The target was an ATP-dependent DNA ligase family profile domain-containing protein from Streptomyces, or possibly one domain of it. Its binding site comprised a short strand, nearby loops and helical surfaces.

Target sequence: MKLDGHRMIMWRTGDGVRLQARSGRYVTAAWGDLALASYHHLPAGTVLDGKAVIATEDGRISFEAAQARAASSPTRAHRLAAQRPAHYIAFDALQLPSGNVRPRPYTERRAALLNLLAELPANTPIQAVSATTDRDTAFTWYNTLHKHGCLRTTAVSRKERGG

The binder was a nanobody of 119 residues, with the starting sequence: QVQLVESGGGLVQAGGSLRLSCTASGRTSSLNDMAWFRQAPGKEREFLATVSLSDGSTYYMDSVKGRFTISRDKGKNTVYLQMDSLKPEDTAVYYCTAIEITDYALFYWGQGTQVTVSS

Here is the predicted structure of the unmutated complex.
């Protein structure tokens, strides 16, 4: 299990959204704010791989806040969402409206992800991760998010396991 | 399985107010939230505000905070959008949505109601 956020697949379908942990368990009820953001901002047929993160009032990414949200009943999770909305940091696109892109090289999927998310409003809570991030750049991640007033592309190393 | 009926739209002078309402019927016991969207001609559909049907908590997009207020009638699965200080830029079709969140977040939509703000 990853320790620095909640890994989930974001499925934007024609009439709704499904959020699914890598284990296959559905986590949509804990992350209704992300479900709304996904439905509004992503085209139908989009499937993304990424992590849910929550910033505290001081702008830092809080693993503890994400854990509290994930462990909450649906009612409590909804209340927590109103206080501290989640952001989704995408690092891969698995499907686009044009079709399944899983068979394509990662570099092509990454470019498509960046193109998709570049067209969203600047304050959208769905952002791409930067390929240059490692664990120690959590401070850089924090500074980047804080500087823009909402989550933007952040750097997360694919080798960083502990967050 | 869920039907949404909006009402309260119409023509209003700039600076005026309107109150939209939306009533959900059918299999409503599993609904979590109701929300308002709008779509102006030639523009993308815009989320405005949502309210929890369980505890009444609300969330607003910054674009409407302070001018629009979402509320609910606890006993009737009815939500309202109070729109104050209306501007010609608020002219749009306003849609009510209802959201059922289980393993899947399913969005139901109303037919929409026209709001026209004249100068």
């Amino acid at each position: 299990m990853k320790l620095d956020g909640h890994r989930m697949i974001m499925w934007r379908t024609g009439d709704g959204v499904r959020l699914q942990a890598r284990s296959g368990r559905y986590v949509t009820a804990a992350w209704g704010d992300l479900a709304l953001a996904s439905y509004h901002h992503l085209p139908a047929g989009t499937v993304l791989d990424g992590k849910a993160v929550i910033a505290t009032e001081d702008g830092r990414i809080s693993f503890e806040a994400a854990q509290a949200r994930a462990a909450s009943s649906p009612t409590r999770a909804h209340r927590l969402a109103a206080q501290r909305p989640a952001h989704y940091i995408a690092f891969d696109a698995l499907q686009l409206p044009s079709g399944n892109v899983r068979p394509r090289p990662y570099t092509e999927r990454r470019a498509a992800l960046l193109n998709l998310l570049a067209e969203l409003p600047a304050n959208t809570p769905i952002q791409a991760v930067s390929a240059t991030t490692d664990r120690d750049t959590a401070f850089t991640w924090y500074n980047t998010l804080h500087k823009h007033g909402c989550l933007r592309t952040t750097a997360v190393s694919r080798k960083e396991r502990g967050g | 399985q869920v039907q949404l009926v909006e009402s309260g739209g119409g023509l209003v002078q700039a600076g005026g107010s309107l109150r939209l309402s939306c009533t959900a019927s059918g299999r409503t016991s599993s609904l979590n939230d109701m929300a308002w969207f709008r779509q102006a001609p030639g523009k993308e559909r815009e989320f405005l505000a949502t309210v929890s049907l369980s505890d009444g908590s609300t969330y607003y997009m910054d674009s409407v905070k302070g001018r629009f207020t979402i509320s609910r009638d606890k006993g009737k699965n009815t939500v309202y959008l109070q729109m104050d200080s209306l501007k010609p830029e608020d002219t749009a079709v306003y849609y009510c949505t209802a959201i059922e969140i289980t393993d899947y977040a399913l969005f139901y939509w109303g037919q929409g109601t026209q709001v026209t703000v004249s100068s």

Numbering runs sequentially along each chain and follows no antibody scheme. Every structure was computed, and each effect on binding was a model's judgement of the interface rather than a measurement.

At the start, the binder's third variable loop, CDR3, paired its backbone with target D15 and V17 and reached across to target Y26, T28 and A29. Binder framework residues F37, R45 and F47 met target H40, while W109 met target Y39. Each step made one or more swaps in the parent sequence, meaning the best binder so far.

The first step made T102→G in CDR3, and the binder was predicted to bind far less strongly. T102 had only grazed target T28 and A29, yet the variant could not be placed reliably. Glycine frees the backbone, so the threonine may have mattered for the loop's shape.

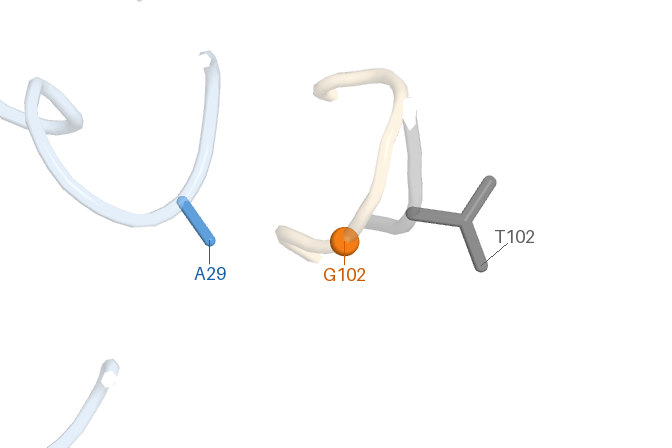
Binder swap T102→G beside target A29, with the old side chain in gray, the new residue in orange and the target in blue. The close-ups each come from a single predicted structure, whose polar contacts are dashed; only those that persist from model to model count as bonds in the text.

Predicted affinity after I101→N and F107→W, both in CDR3, stood far below that of the parent sequence. I101 had rested on target T28 and A29, while F107 had lain against target L36 and Y39 and bonded to the D15 backbone. No dependable pose emerged. Either added polarity at 101 or extra bulk at 107 could have spoiled the fit.

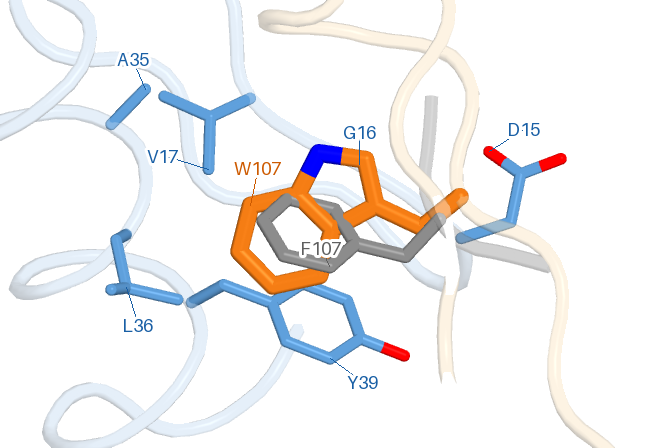
Binder swap F107→W, overlaid on the earlier pose, with target D15, G16, V17, A35, L36 and Y39.

After Y104→H in CDR3, modelled binding moved downward. The tyrosine had covered target T13, G16, V17 and R18, forming hydrogen bonds with T13, D15 and the G16 backbone. The shorter histidine probably could not span these partners, although its placement was uncertain.

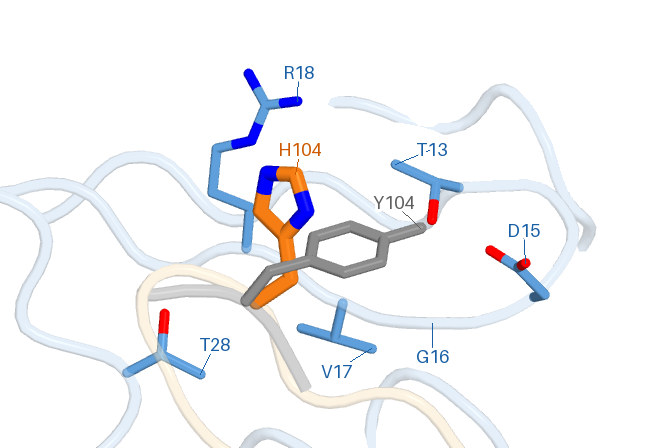
Binder swap Y104→H among target T13, D15, G16, V17, R18 and T28.

The model indicated that T58→I in CDR2, together with I101→G in CDR3, weakened the interface. T58 had made no lasting contact, whereas glycine removed the side chain that had met target T28 and A29. That loss seemed the likelier cause, but the swaps were not separated and the pose was unresolved.

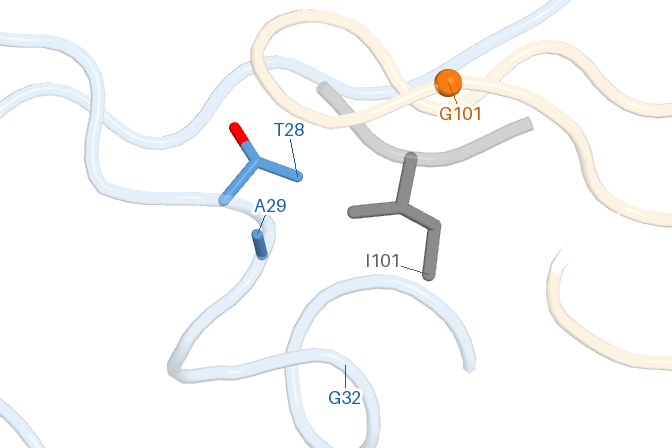
Binder swap I101→G near target T28, A29 and G32.

With Y104→I, the binder was expected to bind far less strongly, and no trustworthy pose was found. Isoleucine has neither a ring to spread over the target strand nor a hydroxyl to offer target T13 and D15. Hydrophobicity alone apparently did not suffice here.

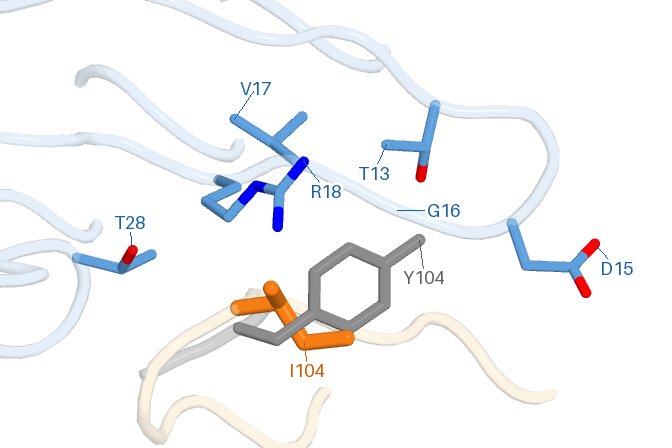
Binder swap Y104→I among target T13, D15, G16, V17, R18 and T28.

Computed affinity after T58→W and Y104→N stood about level with that of the parent sequence, which was retained. Of the tyrosine's partners, N104 kept only target R18, while W58 brushed target H78 and A82. The binder also shifted, and its D33 gained a hydrogen bond to target H78. This rearrangement may have offset the loss of the tyrosine.

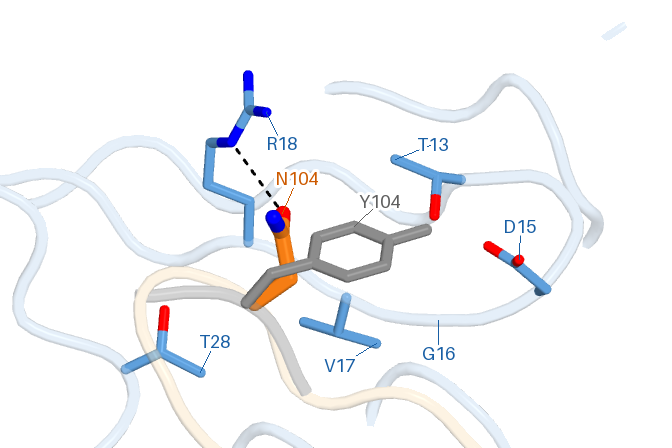
Binder swap Y104→N with target T13, D15, G16, V17, R18 and T28.

After D33→E in CDR1 and L106→R in CDR3, modelled binding moved upward. D33 had scarcely reached target H78, but glutamate, one methylene longer, lay against it and formed a hydrogen bond. L106 had set a nonpolar side chain against the acidic target D15, where arginine now made a salt bridge. Either swap could have supplied the gain, and both entered the parent sequence.

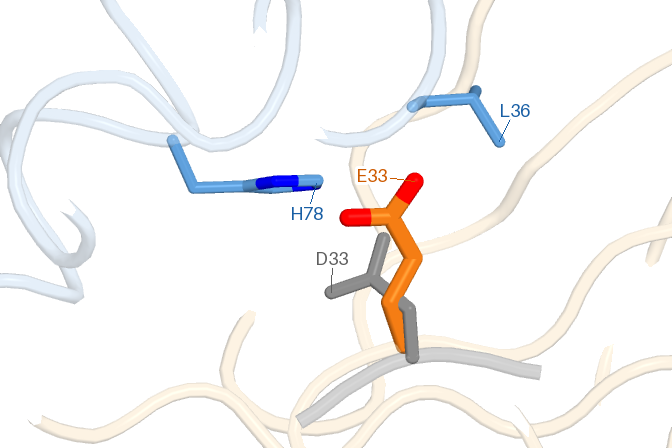
Binder swap D33→E beside target L36 and H78.

The model judged that A105→Y in CDR3 greatly weakened the interface. A105 had been hydrogen-bonded to target V17, backbone to backbone, and the variant had no well-defined placement. Such pairing brings the chains close together, probably leaving too little room for a large ring.

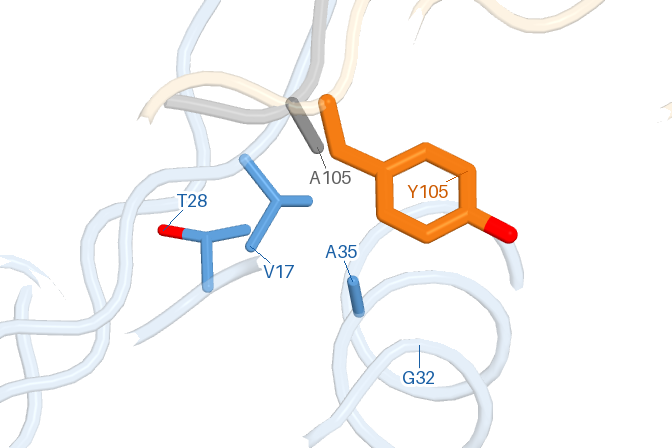
Binder swap A105→Y near target V17, T28, G32 and A35.

With S54→A in CDR2, the binder was predicted to bind more strongly. Serine had only skimmed target T75, whereas alanine settled against it, perhaps because a methyl group suited the threonine's nonpolar face. Binder D55 also came to rest on target T75, and binder F107 on target G16, although E33 lost its hydrogen bond to target H78. The swap was carried forward.

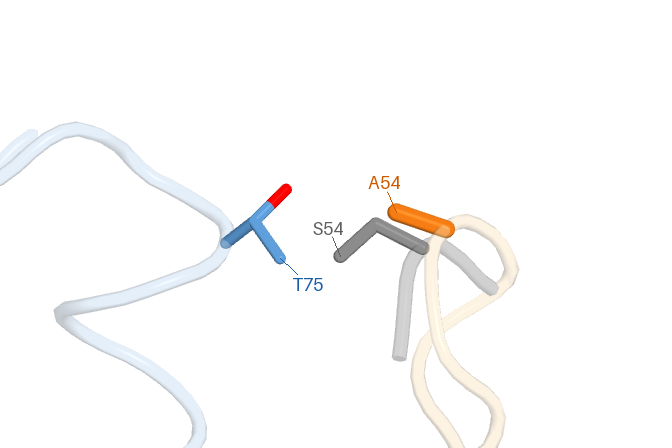
Binder swap S54→A beside target T75.

Predicted affinity after I99→F in CDR3 stood far below that of the parent sequence. Phenylalanine pressed against target L36, which isoleucine had hardly reached, and binder E33 regained its hydrogen bond to target H78. These apparently favorable contacts did not explain the decline.

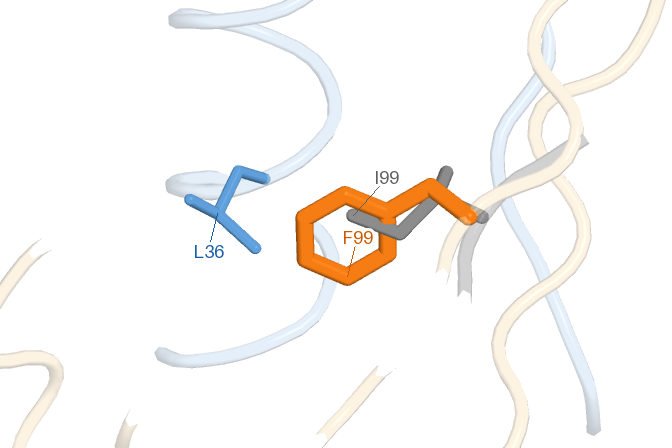
Binder swap I99→F beside target L36.

After S57→T in CDR2, computed binding moved sharply downward. Serine had hydrogen-bonded to target H78 and leaned on R79; threonine touched both but lacked the bond. Binder F107 also left target G16, while binder E33 bonded to target H78, and binder E44 and R45 gained packing against target P121 and H40, respectively. The bond lost at 57 may have outweighed these gains.

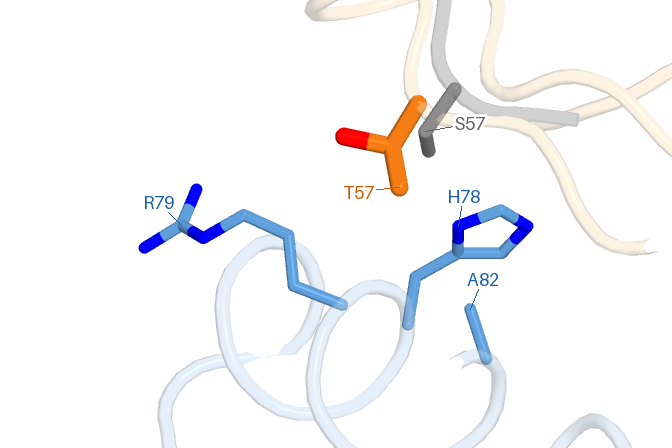
Binder swap S57→T with target H78, R79 and A82.

According to the model, D103→Q in CDR3 greatly weakened the interface. Both residues lay against target Y26 and made a backbone hydrogen bond with target T28. Elsewhere, binder R45 gained packing against target H40, and binder F107 lost target G16. The swap removed a negative charge and lengthened the side chain, but the contacts offered no clear explanation.

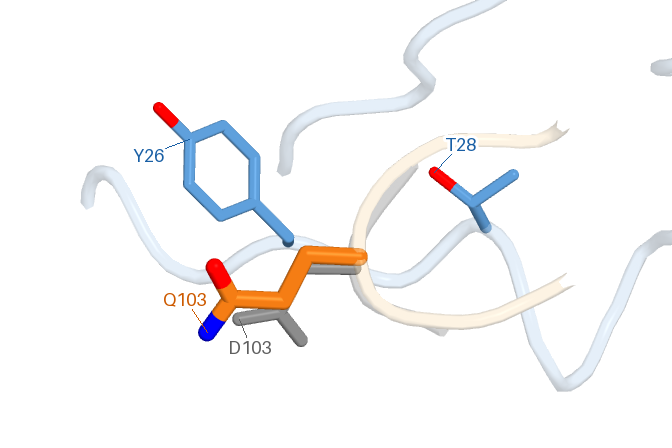
Binder swap D103→Q beside target Y26 and T28.

Given S52→T in CDR2 and I101→L in CDR3, the binder was expected to bind far less strongly. T52 kept the contact with target H78 and added a hydrogen bond to it, as did binder E33, while L101 reached target G32 as well as T28 and A29. However, binder A54 and D55 parted from target T75, and binder F107 from target G16. Local gains may have come at the expense of the wider fit.

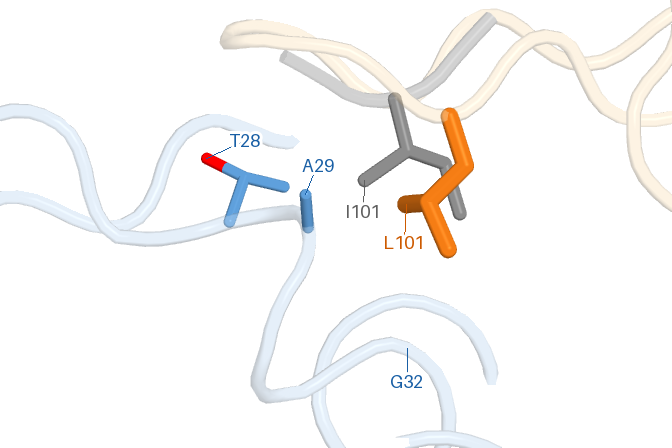
Binder swap I101→L near target T28, A29 and G32.

Computed affinity after T58→A in CDR2 stood above that of the parent sequence. Threonine had lightly touched target H78 and A82, and alanine merely brushed H78, but the neighboring binder residue Y59 now lay against that histidine. The smaller side chain may have let this stretch of the binder sit more closely. The swap joined the parent sequence.

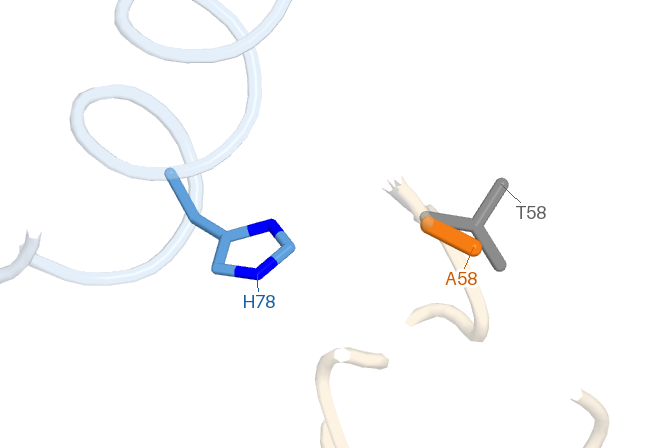
Binder swap T58→A beside target H78, with the old binder overlaid on the new pose.

When S57→T was made in this updated parent sequence, modelled binding moved neither clearly up nor down, and the swap was not kept. Threonine touched target H78 and R79, this time with a backbone hydrogen bond to H78 in place of the serine's bond, and binder E33 also bonded to target H78. Keeping a bond at 57, perhaps helped by the adjacent A58, could explain why the earlier penalty did not recur.

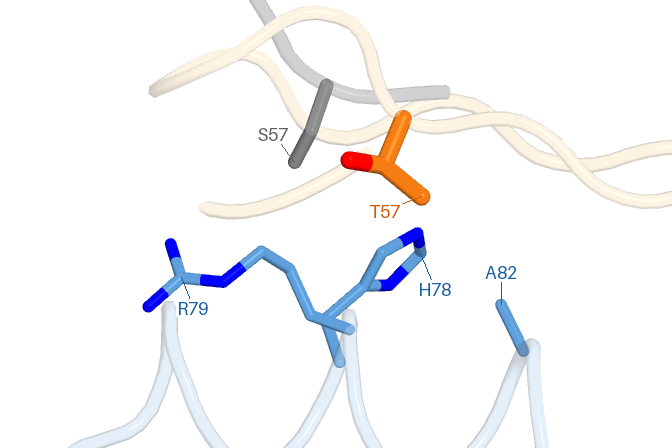
Binder swap S57→T near target H78, R79 and A82.

The model indicated that Y104→I, made in the same parent sequence, weakened the interface. Isoleucine still met target V17 and R18 but gave up the tyrosine's packing and hydrogen bonds with T13, D15 and G16. Binder R106 also lost its packing against target D15, and binder W109 its hydrogen bond to target Y39, suggesting that the tyrosine had helped to seat nearby residues.

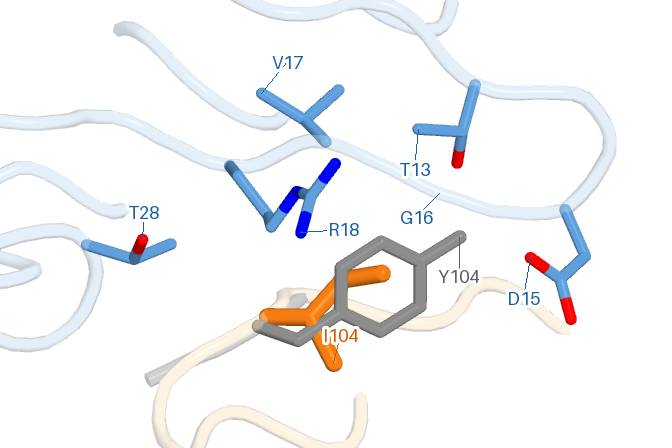
Binder swap Y104→I with target T13, D15, G16, V17, R18 and T28.

With S30→I in CDR1 and S57→T in CDR2, the binder was predicted to bind about as strongly as before. Position 30 had no persistent contact with either side chain. T57 lay against target H78 with a backbone hydrogen bond but lacked the serine's contact with R79. The pose shifted, separating binder D55 from target T75 and binder I101 from target T28. Neither swap was adopted.

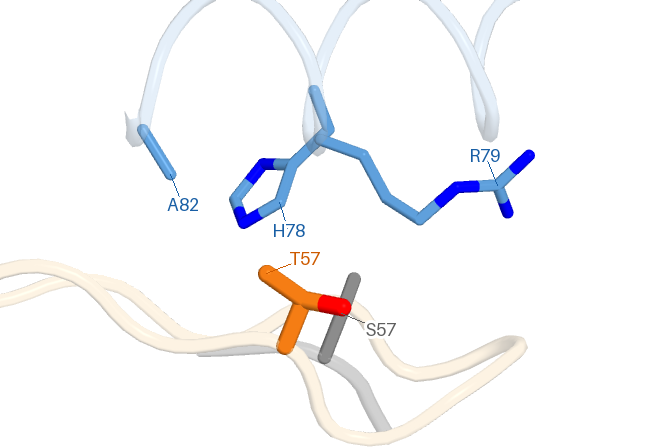
Binder swap S57→T beside target H78, R79 and A82.

The best design overall carried D33→E, S54→A, T58→A and L106→R. It was predicted to bind far better than the starting nanobody, and its interface was modelled with confidence.

Final sequence: QVQLVESGGGLVQAGGSLRLSCTASGRTSSLNEMAWFRQAPGKEREFLATVSLADGSAYYMDSVKGRFTISRDKGKNTVYLQMDSLKPEDTAVYYCTAIEITDYARFYWGQGTQVTVSS

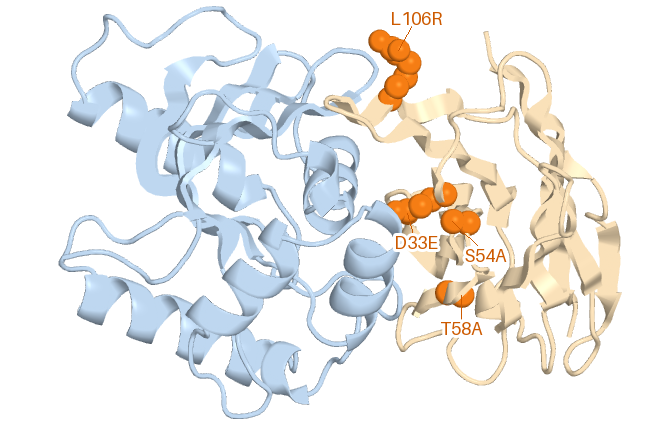
The whole final complex, with the target in pale blue, the binder in pale orange and side chains that differ from the start as orange spheres.

Against this target, the predictions favored a CDR3 whose backbone paired with target D15 and V17, with a small alanine at binder position 105 and a tyrosine at 104 to supply both a ring and hydrogen bonds. Replacing that tyrosine was tolerated only with asparagine, alongside T58→W and in a shifted pose. They also favored retaining binder I101 against target T28 and A29, and F107 against target L36 and Y39, although neither was varied alone. The framework aromatics F37, F47 and W109, never swapped, covered target L36, Y39 and H40.

The predicted gains came from pairing a positive side chain at binder 106, facing target D15, with a longer acid at 33, facing target H78, and from alanines at 54 and 58. In that arrangement, CDR2 lay along target T75 to A82, with binder S57 hydrogen-bonded to target H78, binder Y59 resting on the same histidine, and binder D55 in a salt bridge with target R79. Serine remained the safer choice at 57, where threonine was at best neutral. The predictions disfavored glycine at 102, glutamine at 103 and aromatic bulk at 99 or 105, and added contact alone was no assurance of a better design.